Client: How does a small protein grip a site that mixes charged helical side chains with a loop of histidine, proline and exposed backbone? The target is a DUF1284 domain-containing protein from Candidatus Glassbacteria.

Target sequence: MTELLRIKPHHLLDIIRDFGAGVVHQPHPYGHAVHRIARIVKEHPETVFELTAGADSICAPCRNLVESRCTDTTTSPGREVSKESWNRTIDGRIFERLGLAEGEKISALEFCRLASLRLGDLFTLYAEVEQSKTSLRRENLERGLKEYLERANPGKR

Starting minibinder, 86 residues: GNEELVEEMTRILLSVVKEEVPGEDPDPQLFRDAIELALDYFLNGEFEEIYLYIRSVVNDEFEDASIARRVASKTVYKLKKLKGLN

Predicted starting complex, target first:
Amino acid sequence: MTELLRIKPHHLLDIIRDFGAGVVHQPHPYGHAVHRIARIVKEHPETVFELTAGADSICAPCRNLVESRCTDTTTSPGREVSKESWNRTIDGRIFERLGLAEGEKISALEFCRLASLRLGDLFTLYAEVEQSKTSLRRENLERGLKEYLERANPGKR
Amino acid sequence: GNEELVEEMTRILLSVVKEEVPGEDPDPQLFRDAIELALDYFLNGEFEEIYLYIRSVVNDEFEDASIARRVASKTVYKLKKLKGLN
């Protein structure tokens, strides 16, 4: 009865970053499901997701999703751009660095293991983003990955 | 009524957001919608819940946990004053 969940790579990284920052996800006014998916990632690290660069299980109930495309904007790269376009750029870089592809199925835990080994320099991943924002993201993501991997494998090492 | 209260609470939240993230053009409707979802917390005096809620929304919008904490703290402080002005 369990429906296969779909997730964009950057959504999974952002959830882990937020764990590292001590953020507790709450229902968002746009209606997206980040709080529900974050709970699953935290409580069930073996949950398998299908990776996508398109609309995922977080986006599906979002009011900004129209005809399978996000209609929101972002200023993350220092100017206002389509969130759909920016996210596809970032997800593409993550796919390339981790050696993963759309449609591939992977657990949250295995994704985080690959990220800890292969994600590399965040300043080149987020090259368009202000350095101070990327520095904070790196600190939180590194903390989040470390804590997540340690909790998911207690007694290892 | 509640419409006027929602408008005042939204004005407070937007003012704090603009102060903490100058140069951004925050979506007023996002923050009004956030206030509408938090209205029952406000009416019941559940300010810890408002703090957590605003923090989560602001972090999602700006991807900056420090800004999220500051906006949530300042907004809750002002909302407490709005509710308990004695």

Consultant: It has to combine packing with polar pairing. Binder helices 2 and 3 lie against the target loop from His25 to Tyr30, while binder Glu63 reaches target Arg17 and Arg137. All the structures and binding effects we discuss are computed, not measured.

Client: Binder Val57, in helix 3, rests on target His28 and Pro29, and binder Asp64, in a loop, grazes target Leu136. Is binding lower or higher after V57A and D64I?

Consultant: Predicted binding is far lower, so the starting design remains the incumbent, our best so far. No reliable bound arrangement emerges. Alanine may leave a gap against the loop, but either swap could be responsible.

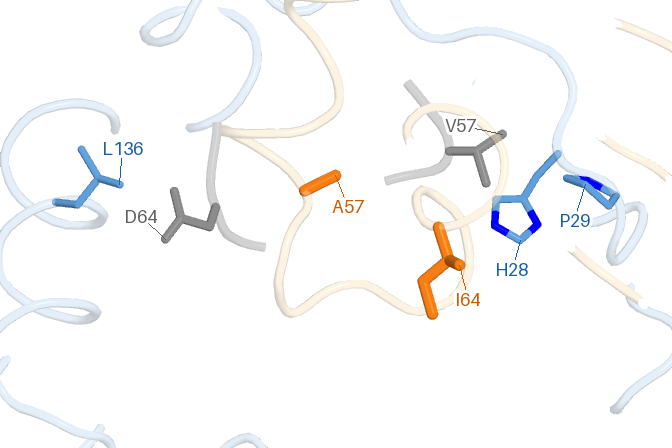
V57A and D64I overlaid on the earlier pose near target His28, Pro29 and Leu136, with old side chains gray, new ones orange and target residues blue. These views use one predicted model apiece and draw its polar contacts as dashes; the text follows the consensus of the predictions, so the two can differ.

Client: In helix 3, Tyr53 lies against target Gln26, and Asp60 hydrogen-bonds to target His28 and His32. How do Y53L and D60S affect recognition?

Consultant: Modelled recognition improves, and this mutant becomes the incumbent. Leu53 only brushes target Gln26 and Pro27, and Ser60 the two histidines, while binder Leu52 now meets Gln26. These lighter contacts don't readily explain the gain.

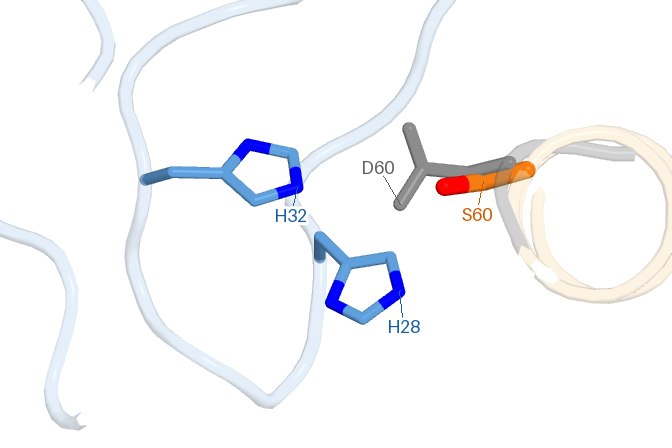
D60S beside target His28 and His32.

Client: Binder Leu52 now touches target Gln26, and Ala65 in helix 4 skims target Ala21 and Leu136. Is the L52I, A65E mutant likely to gain or lose affinity?

Consultant: It is predicted to lose a great deal, and is dropped. With no dependable placement, I can only suggest that a beta-branched residue in helix 3, or a charge near nonpolar target residues, fits badly.

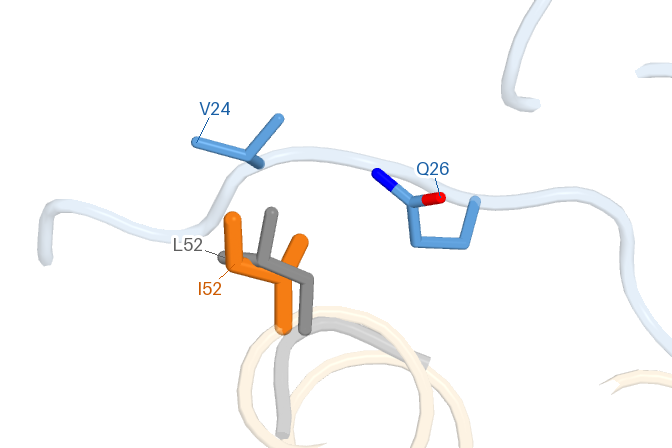
L52I beside target Val24 and Gln26.

Client: Asp33 in helix 2 touches target Pro29 and pairs with target Arg63. The binder's loop residue Glu63 forms salt bridges with target Arg17 and Arg137 and a hydrogen bond with Ser76, close to Asp14. Are D33W and E63N expected to increase affinity?

Consultant: No, a large decrease is expected, and the incumbent stays. The mutant finds no convincing position. Removing both carboxylates probably leaves the target's arginines without partners, though the tryptophan's bulk may also matter.

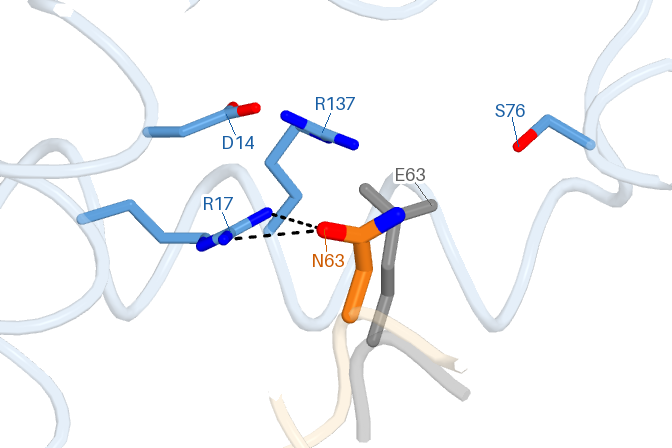
E63N among target Asp14, Arg17, Ser76 and Arg137.

Client: Glu61 in helix 3 grazes target Tyr30, and binder Ala65 just reaches target Ala21 and Leu136. Is binding lower or higher after E61Y and A65V?

Consultant: Lower, by prediction, so neither is kept. The bound geometry is uncertain. Both swaps add bulk, but such faint original contacts offer little explanation.

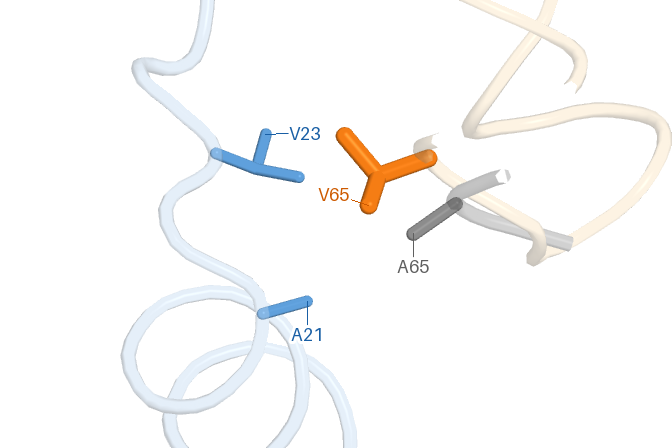
A65V near target Ala21 and Val23.

Client: On helix 3, Leu52 leans on target Gln26, and Arg55 hydrogen-bonds to the backbone of target Ala21. Help me understand what L52E and R55K do to recognition.

Consultant: Predicted recognition improves greatly, making this the incumbent. Glu52 still lies against Gln26, and Lys55 bonds to the backbone of target Gly22. Binder Val57 loses target His28, and binder Glu63 loses target Ser76. A polar neighbour may suit the glutamine, or lysine may fit the backbone better; the two effects aren't separated.

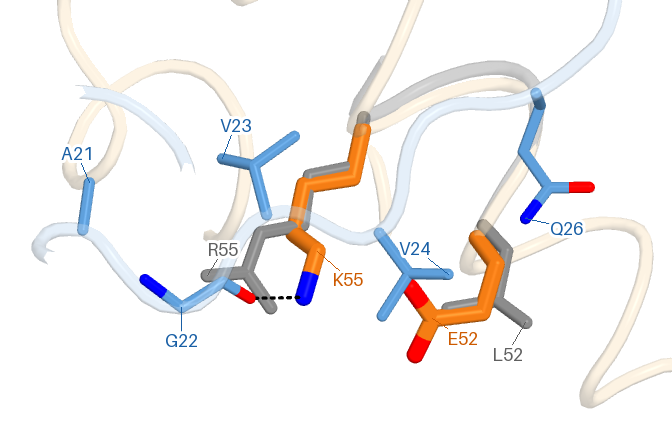
R55K and L52E along target Ala21, Gly22, Val23, Val24 and Gln26.

Client: That leaves binder Val57 touching only target Pro29. Assess whether V57F is likely to gain or lose affinity.

Consultant: A large gain is predicted, and the swap joins the incumbent. Phe57 covers both target His28 and Pro29. Binder Ala34 now meets Pro29, while binder Leu37 contacts His28 and binder Glu61 hydrogen-bonds to it. The aromatic ring probably fills space against the two target rings and helps seat both helices.

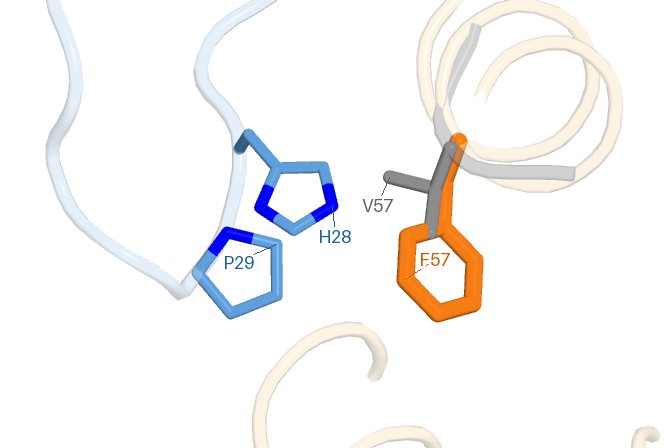
V57F against target His28 and Pro29.

Client: Binder Glu52 contacts target Gln26. Asn59, also in helix 3, hydrogen-bonds to target Asp18 and touches Val23. Should E52L with N59Y increase affinity?

Consultant: No, a steep decrease is expected, so both are discarded. Leu52 retains Gln26, and Tyr59 bonds to target Arg17 and Asp18 while contacting Ala21 and Val23. However, binder Lys55 and Glu61 lose their hydrogen bonds. Tyrosine may win local contacts at the expense of the wider fit, although the return to leucine could contribute.

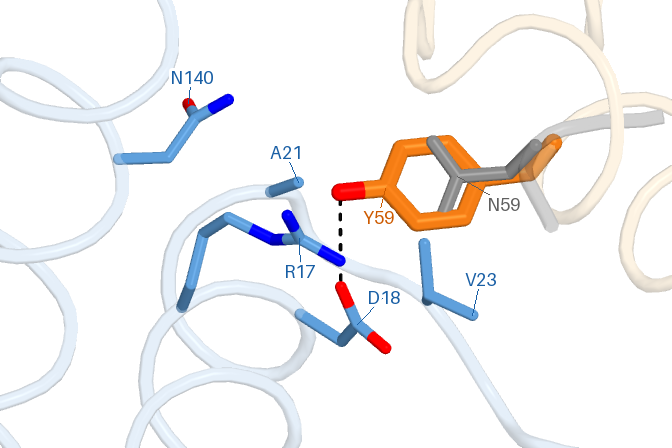
N59Y among target Arg17, Asp18, Ala21, Val23 and Asn140.

Client: Binder Glu52 and Lys55 meet target Gln26 and the Gly22 backbone, respectively. Is binding lower or higher after E52S and K55T?

Consultant: Neither; predicted binding is essentially the same, and the incumbent stands. Ser52 touches and hydrogen-bonds to Gln26. Thr55 makes no lasting contact, but binder Arg69 picks up the Gly22 backbone, which may compensate.

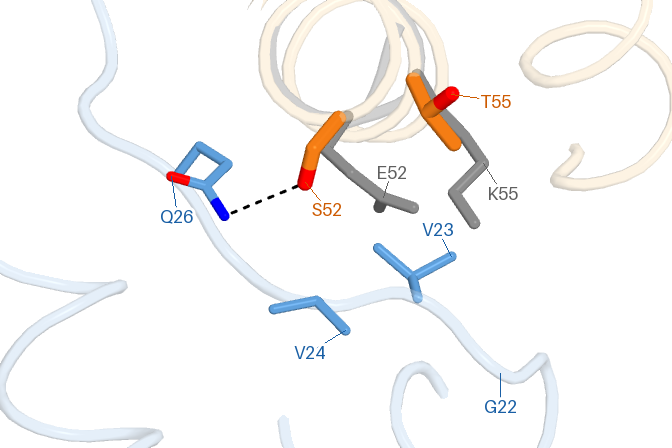
E52S and K55T beside target Gly22, Val23, Val24 and Gln26.

Client: How does E52Y alone affect recognition, replacing the binder glutamate against target Gln26?

Consultant: Modelled recognition suffers badly, and Glu52 stays. No clear binding mode appears. Since leucine, glutamate and serine can all sit here, the rigid ring is plausibly too large.

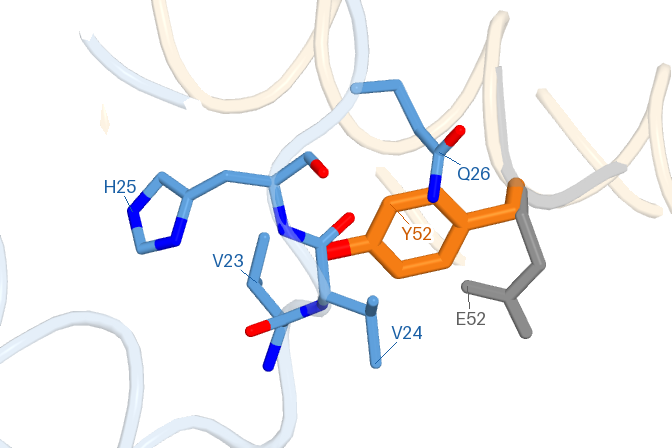
E52Y overlaid on the earlier pose near target Val23, Val24, His25 and Gln26.

Client: Leu37 in helix 2 spans target Pro27, His28 and Pro29, and binder Glu63 pairs with target Arg17 and Arg137. Would L37V with E63H gain or lose affinity?

Consultant: It is predicted to lose heavily, and is set aside. There is no trustworthy complex to inspect. Valine may fall short of the loop, and a mostly neutral histidine would be a poor substitute in those salt bridges.

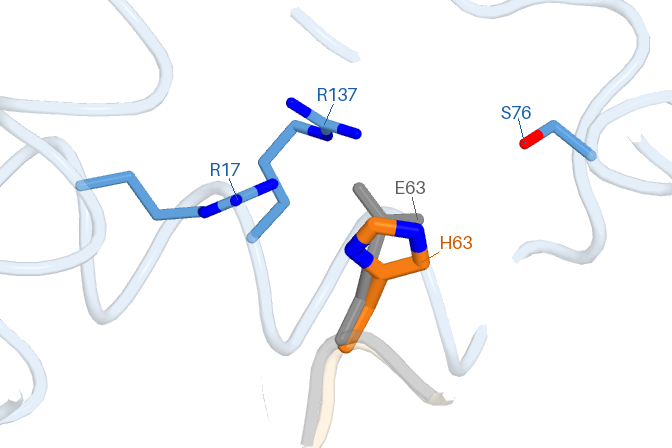
E63H overlaid on the earlier pose near target Arg17, Ser76 and Arg137.

Client: Binder Leu5 in helix 1 and Gln29 in helix 2 have no persistent target contacts. Are L5I and Q29K expected to increase affinity?

Consultant: No real change is expected, so the incumbent holds. Ile5 remains out of contact. Lys29 comes near the like charge of target Arg63, apparently at little cost, perhaps because it can turn toward water.

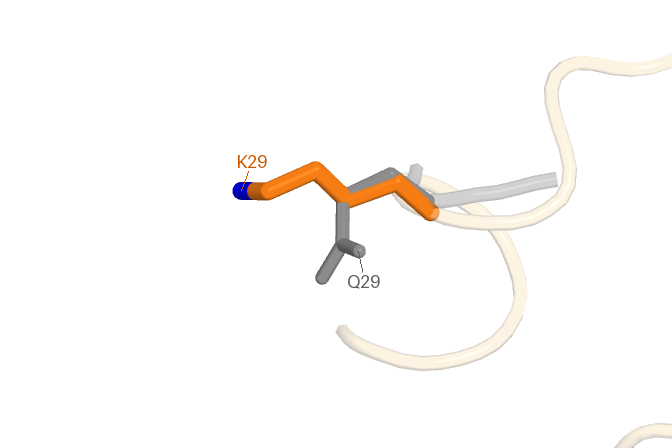
Q29K, with no target residue near enough to draw.

Client: Binder Leu53 lightly touches target Gln26 and Pro27. Is binding lower or higher after L53F?

Consultant: Computed binding is about the same, and Leu53 stays. Phe53 settles against Gln26 as binder Glu52 loses that contact, which looks like an even trade.

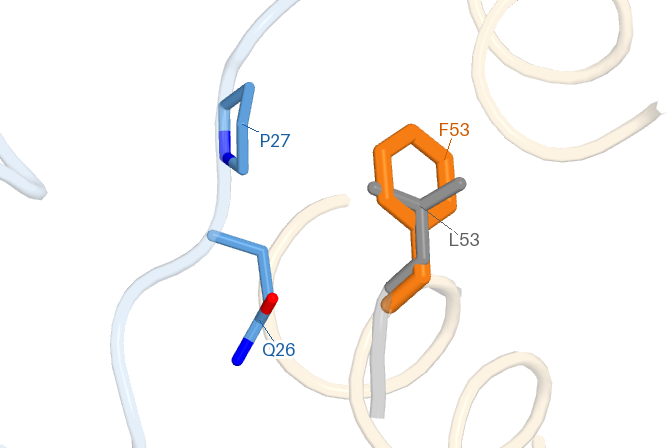
L53F beside target Gln26 and Pro27.

Client: Binder Glu61 hydrogen-bonds to target His28. What does E61K do to recognition?

Consultant: Predicted recognition suffers severely, so the glutamate is retained. Lys61 finds no stable partner on the target. Glutamate can accept a hydrogen bond from histidine and charged lysine cannot, which probably contributes, along with the charge reversal itself.

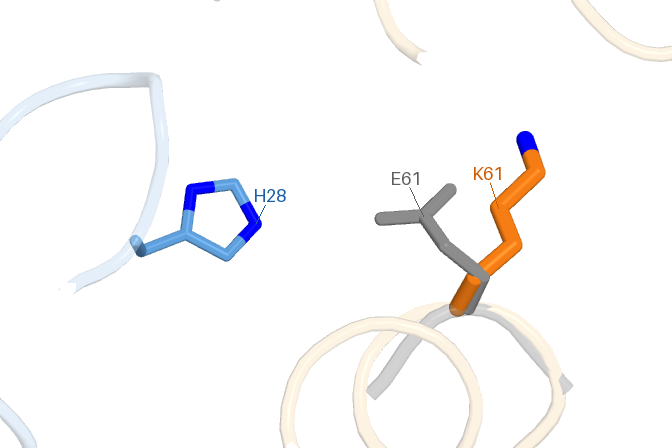
E61K near target His28.

Client: Ser56 in helix 3 nestles against target His25 and Gln26, bonding to the latter's backbone. Binder Asn59 bonds to target Asp18 and touches Val23. Assess the affinity of the S56Q, N59V mutant.

Consultant: A large loss is predicted, leaving the incumbent in place. The binder shifts: Gln56 meets target Val23, and Val59 lies against target Arg17, Ala21 and Val23. Both original hydrogen bonds disappear, binder Leu30 and Ala34 leave target Pro29, and binder Glu61 releases target His28. The short polar pair may hold the helix in register.

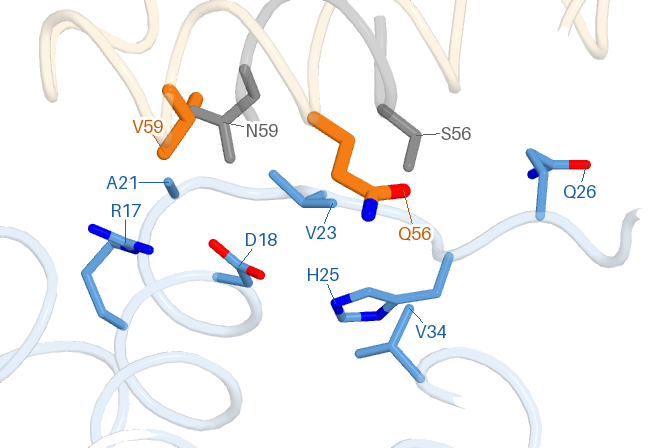
S56Q and N59V near target Arg17, Asp18, Ala21, Val23, His25 and Gln26.

Client: Binder Ser60 grazes target His28, and binder Glu61 hydrogen-bonds to it. Are S60V and E61K together expected to increase affinity?

Consultant: No, a large decrease is expected, and neither is adopted. The mutant has no well-defined placement. E61K is already very damaging in the predictions by itself, so this says little about valine.

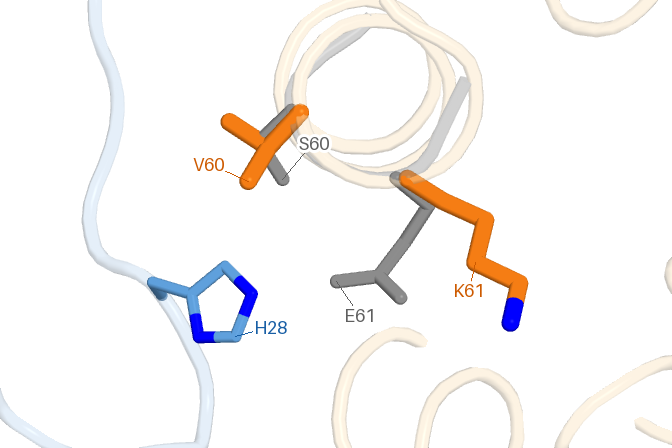
S60V and E61K overlaid on the earlier pose near target His28.

Client: Which design comes out best overall?

Consultant: The one carrying L52E, Y53L, R55K, V57F and D60S. It is predicted to bind far better than the start, with a confidently modelled interface.

Its sequence: GNEELVEEMTRILLSVVKEEVPGEDPDPQLFRDAIELALDYFLNGEFEEIYELIKSFVNSEFEDASIARRVASKTVYKLKKLKGLN

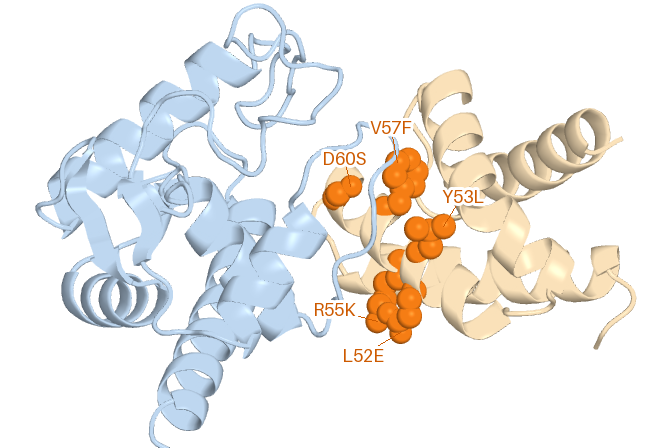
The whole final complex, with the target pale blue, the binder pale orange and side chains that differ from the start as orange spheres.

Client: So what does this target want from a binder?

Consultant: The predictions favor nonpolar cover for the target loop around His28 and Pro29, from binder Leu30, Ala34, Leu37 and especially Phe57, with Glu61 hydrogen-bonding to His28. Single swaps support both the ring at 57 and the glutamate at 61.

They also favor binder acids at 33 and 63 facing the target's arginines, and short polar residues at 56 and 59 for the target's Gln26 backbone and Asp18, though that evidence comes from paired swaps. The target backbone at Ala21 and Gly22 takes hydrogen bonds from binder Lys55 or Arg69. Binder position 52 suits a modest polar side chain, and 53 accepts leucine or phenylalanine.

On the binder, the predictions argue against tyrosine at 52 and lysine at 61 and, less directly, against shrinking 37 or 57, neutralising 33 or 63, or replacing the short polar pair at 56 and 59 with bulkier or nonpolar residues.